Mutating a minibinder against a Kutzneria transglycosylase SLT domain protein

The target was a transglycosylase SLT domain-containing protein from Kutzneria.

Target sequence: MIQALSRLAAVAASALLAGSVPGAVPPAHVQASAPVEHEKCKSVSRSEGDQYSAAQLAKLAKDAGFTGDGLVNAVAVALAESSGFTHALLVNENCTRDRGLWQINDYWHPEVTEQQAFDPVENAKAAFDISSQGANWDQWSTWESGAYKDYLPDAEQAVHTPA

Starting binder sequence: DIPYKSFTKKEAKEVRKLAKRFSKLYMKVKKSLSDQEKADFETIFMVLYRVTLYFDEAERLGYDGDVAVPEAQYNVVMELAEIMQ

All structures here were predicted, and every verdict on binding was computed from those models rather than measured.

1. p.Lys20Phe, in the binder's first helix, ranked about level with the starting design, which remained the template (the best design so far, on which each mutation was made). The lysine had lain against target Glu111 and formed a salt bridge with target Asp129. Phenylalanine touched both but could not pair with a charge, and binder Met27 lost contact with target Trp108. Packing by the ring may have offset these losses.

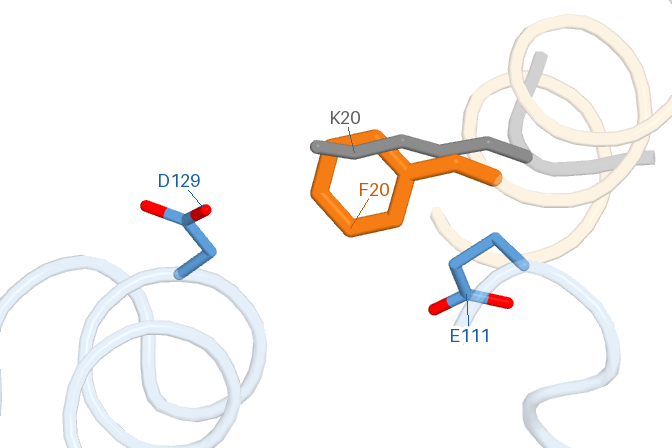
p.Lys20Phe beside target Glu111 and Asp129, with the old side chain in gray, the new one in orange and target residues in blue. The close-ups each come from a single predicted structure, whose polar contacts are dashed; the discussion ignores those that don't recur across predictions.

2. p.Ala58Leu, in the second helix, left predicted binding essentially unchanged and was not kept. Neither residue made steady contact with the target, so the extra hydrophobic bulk probably had little to bury against. Elsewhere, binder Tyr54 reached target Pro22, while contacts with target Ala18, Glu111 and Gln115 dropped away.

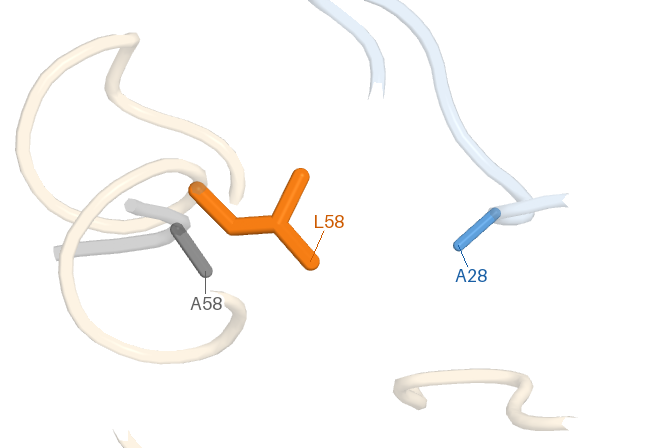
p.Ala58Leu with target Ala28.

3. p.Arg50Ala, also in the second helix, was predicted to weaken binding, so the arginine stayed. It had rested against target Leu16, whereas alanine only grazed Leu16 and Pro35. Arginine's long aliphatic stem can serve as a hydrophobic surface, and losing it was a plausible cost. The salt bridge from binder Arg60 to target Glu114 also disappeared, although contacts formed with target His38 and Val30.

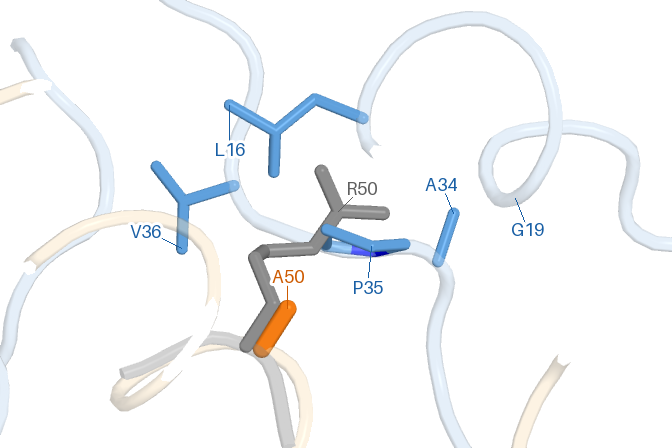
p.Arg50Ala among target Leu16, Gly19, Ala34, Pro35 and Val36.

4. With p.Arg16Asn, in the first helix, the design ranked lower and was dropped. Arginine had hydrogen-bonded to the backbone of target Pro110 and lain along Glu111 and Thr113. Asparagine may have been too short to do the same, but the variant could not be placed reliably on the target, so its contacts remained unknown.

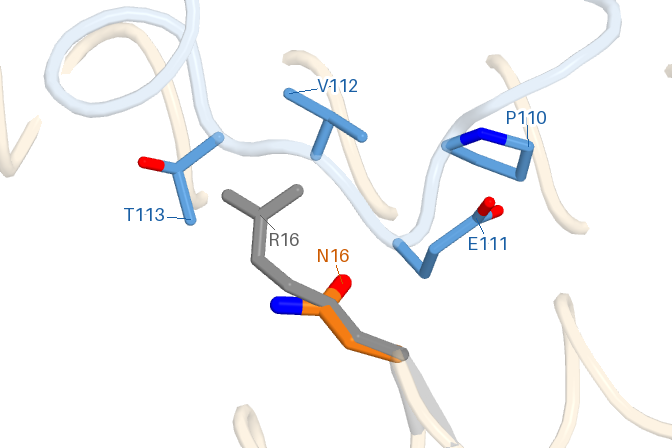
p.Arg16Asn laid onto the template's pose, near target Pro110, Glu111, Val112 and Thr113.

5. p.Met27Lys, further along the first helix, ranked better and became the template. Methionine had leaned on target Trp108, while lysine only brushed target Gln139, and binder Thr52 lost its contact with target Pro110. These contacts did not explain the gain. A charged side chain may simply have suited a partly exposed position.

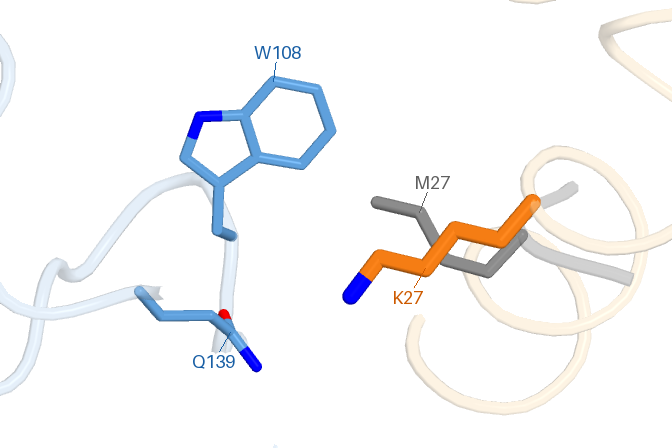
p.Met27Lys beside target Trp108 and Gln139.

6. p.Val76Ala, in the third helix, ranked worse than the Lys27 template and was discarded. Valine had fitted against Leu8, Val11 and Ala12, a nonpolar face of the target's N-terminal helix. Alanine kept only a faint touch on Leu8, which suggested that trimming the branched side chain left this patch underfilled. The return of binder Thr52 to target Pro110 did not make up the difference.

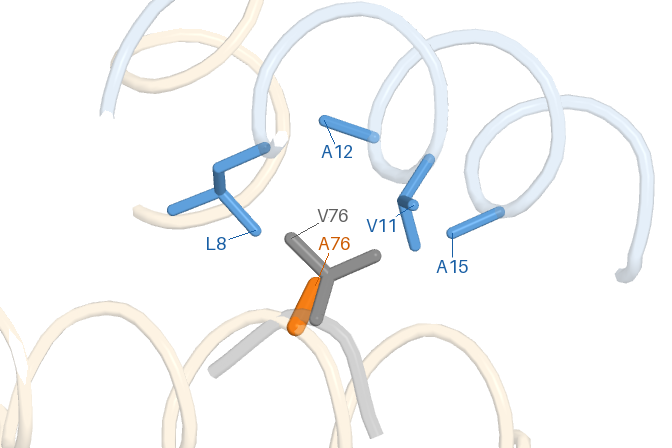
p.Val76Ala facing target Leu8, Val11, Ala12 and Ala15.

7. p.Ser23Ile, in the first helix, was predicted to strengthen binding and joined Lys27 in the template. The small, polar serine had scarcely reached target Trp108, but isoleucine settled against it. A tryptophan ring offers a broad nonpolar surface, and covering it with a larger aliphatic side chain was the likely benefit.

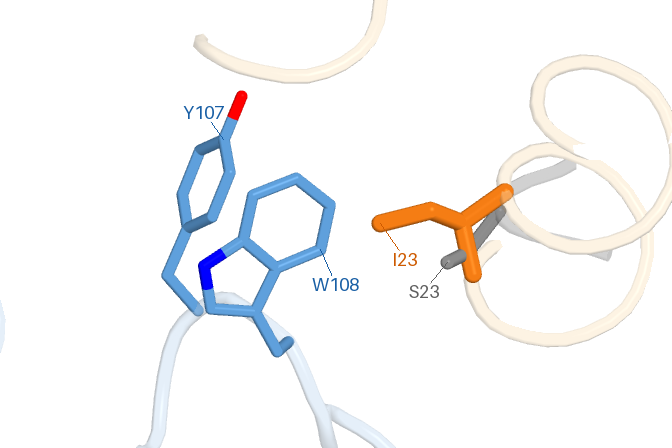
p.Ser23Ile next to target Tyr107 and Trp108.

8. p.Met46Tyr, in the second helix, made no real difference to the ranking, and methionine was retained. Both residues lay against target Leu16. Tyrosine also reached target His38, and binder Glu57 met target Val30, but these additions apparently contributed little.

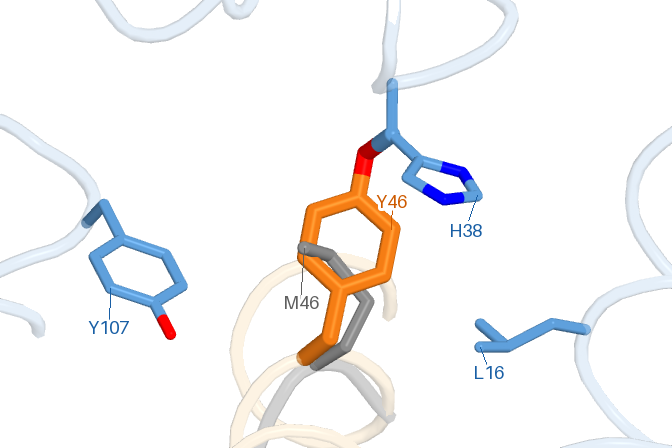
p.Met46Tyr with target Leu16, His38 and Tyr107.

9. The design carrying p.Asp56Ser, in the second helix, ranked alongside the template and did not replace it. Aspartate had hydrogen-bonded to the backbone of target Glu114 while sitting close to that residue's negative charge. Serine stayed in contact but gave up both the bond and the repulsion, and binder Glu59 picked up backbone hydrogen bonds to target Glu114 and Gln115. The gains and losses may have cancelled.

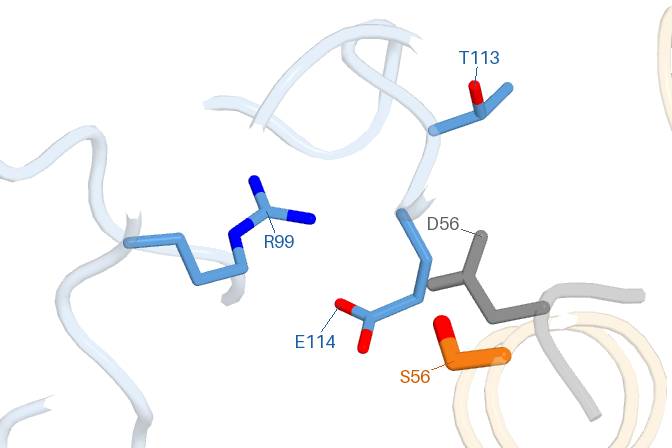
p.Asp56Ser near target Arg99, Thr113 and Glu114.

10. p.Tyr54Asn, in the second helix, was neutral for predicted binding and was not carried forward. Tyrosine had only skimmed target Ser20, and asparagine found no lasting partner, consistent with a peripheral position. New contacts elsewhere, including binder Ile23 with target Pro110, did not lift the ranking.

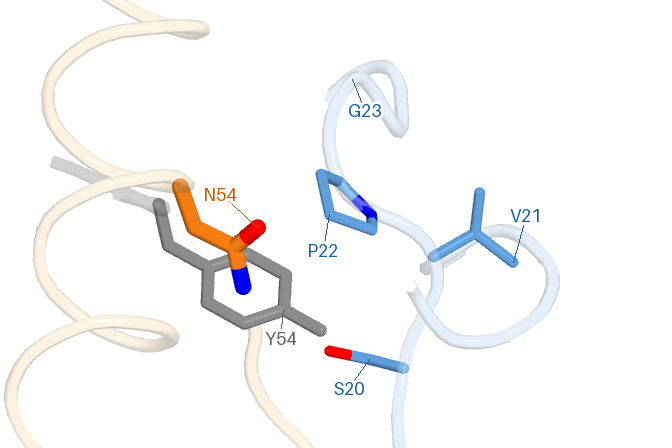
p.Tyr54Asn alongside target Ser20, Val21, Pro22 and Gly23.

11. p.Ile2Ala, in the binder's N-terminal loop, ranked about the same, leaving the template as it was. Isoleucine had made only marginal contact with target Ala18 in this template, and alanine made none that persisted. There was probably little to lose.

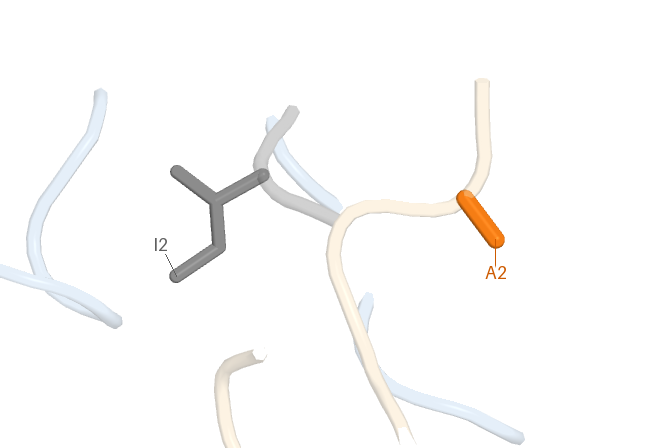
p.Ile2Ala with the old binder laid onto the new pose and no target residue close enough to draw.

12. p.Val76Arg, in the third helix, was predicted to weaken binding and was set aside. Arginine touched target Ala15 instead of Leu8, Val11 and Ala12, and the binder shifted on the target. Binder Tyr4 gained contacts with target Val25 and Pro27, but binder Phe22, Asp40 and Tyr49 lost their respective links to target Leu5, Ser6 and Thr96. Together with the alanine result, this suggested a snug nonpolar site that alanine underfilled and that could not accommodate a long, charged side chain.

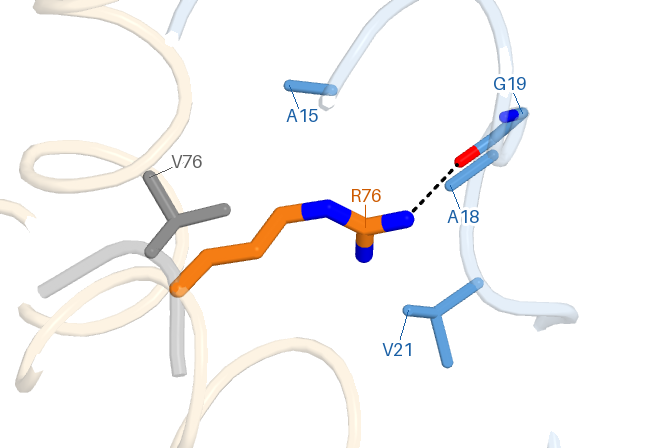
p.Val76Arg with the old binder laid onto the new pose, near target Ala15, Ala18, Gly19 and Val21.

13. p.Ile23Met, in the first helix, ranked on a par with the template, so isoleucine stayed. Methionine also covered target Trp108, and the salt bridge between binder Lys20 and target Asp129 reappeared. Since serine had ranked below isoleucine, the position seemed to need nonpolar reach more than one exact shape.

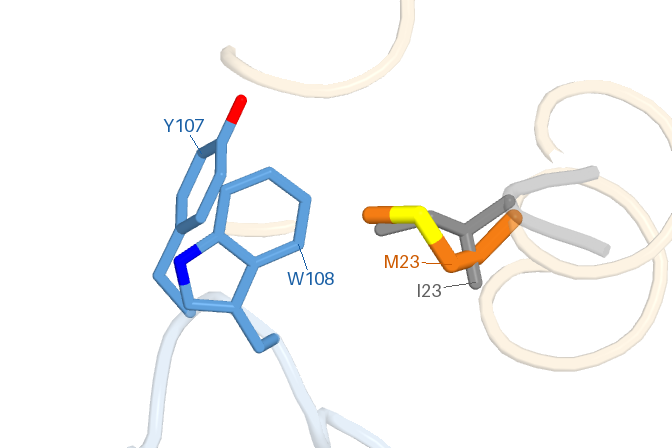
p.Ile23Met beside target Tyr107 and Trp108.

14. With p.Phe45Met, in the second helix, the design ranked higher and became the template. Phenylalanine had contacted target Tyr107 and Pro110, whereas methionine lay against Tyr107 and Trp108. Binder Ile23 also gained target Pro110, binder Tyr26 regained target Trp108, and binder Lys20 paired with target Asp129. Exchanging a rigid ring for a flexible chain may have let the binder fit more closely around this loop.

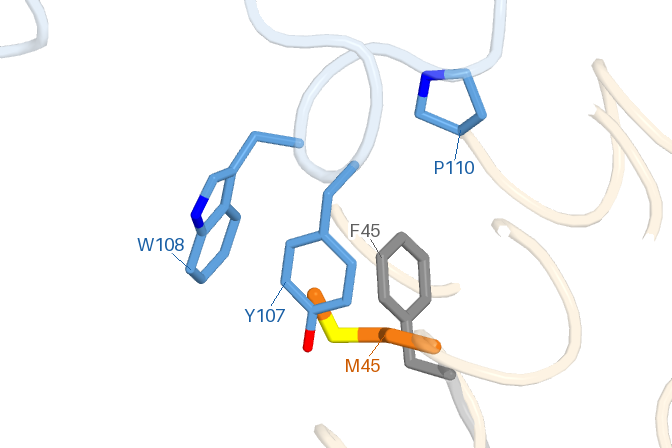
p.Phe45Met among target Tyr107, Trp108 and Pro110.

15. p.Leu80Met, in the third helix, brought no appreciable change in rank and was not adopted. Leucine had touched target Leu8, and methionine reached both Leu5 and Leu8. These similarly sized hydrophobic residues appeared interchangeable here.

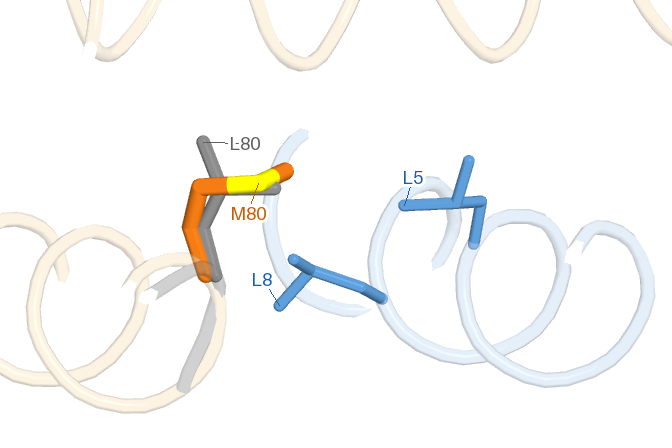
p.Leu80Met facing target Leu5 and Leu8.

The best design overall was design 14, which combined p.Met27Lys, p.Ser23Ile and p.Phe45Met. It ranked far better than the starting binder, and its interface was predicted with confidence.

Final binder sequence: DIPYKSFTKKEAKEVRKLAKRFIKLYKKVKKSLSDQEKADFETIMMVLYRVTLYFDEAERLGYDGDVAVPEAQYNVVMELAEIMQ

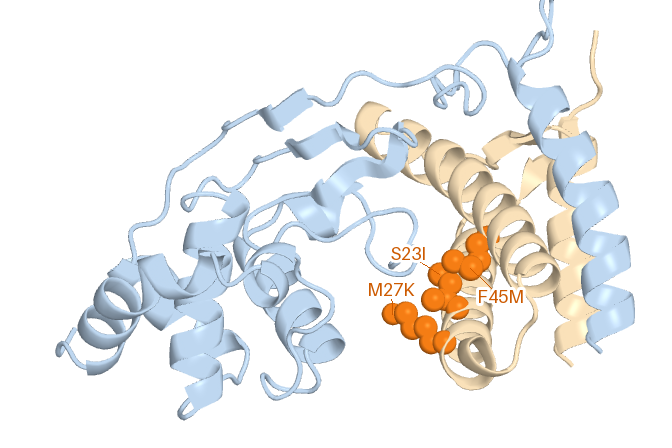
The final complex, with the target in pale blue, the binder in pale orange and the side chains that differ from the start as orange spheres.

The predictions favored a binder that covered two parts of this target. One was the nonpolar face of the target's N-terminal helix, including Leu5, Leu8, Ala12 and Leu16, which met binder Phe22, Phe41, Ile44, Val47, Val76, Leu80 and Ile83. Binder position 76 did best with the compact, hydrophobic valine, and position 50 with a side chain long enough to lie on target Leu16. Positions 46 and 80 each accepted another sizeable, largely nonpolar residue.

The other was the target loop around Tyr107, Trp108 and Pro110. Here the models favored isoleucine or methionine at binder position 23, flexible methionine over phenylalanine at 45, and lysine at 27, which in the final model touched target Trp108 and hydrogen-bonded to Gln139. Arginine was preferred at binder position 16, where it reached the target backbone. Binder Tyr49 also hydrogen-bonded to target Cys95 and Asp106, although its importance went untested.

The predictions argued against shortening binder Arg16 or Arg50, leaving a small polar residue at 23, or putting a tiny or a long charged side chain at 76. The mutations tried at binder positions 2, 20, 54, 56 and 58 offered no predicted gain.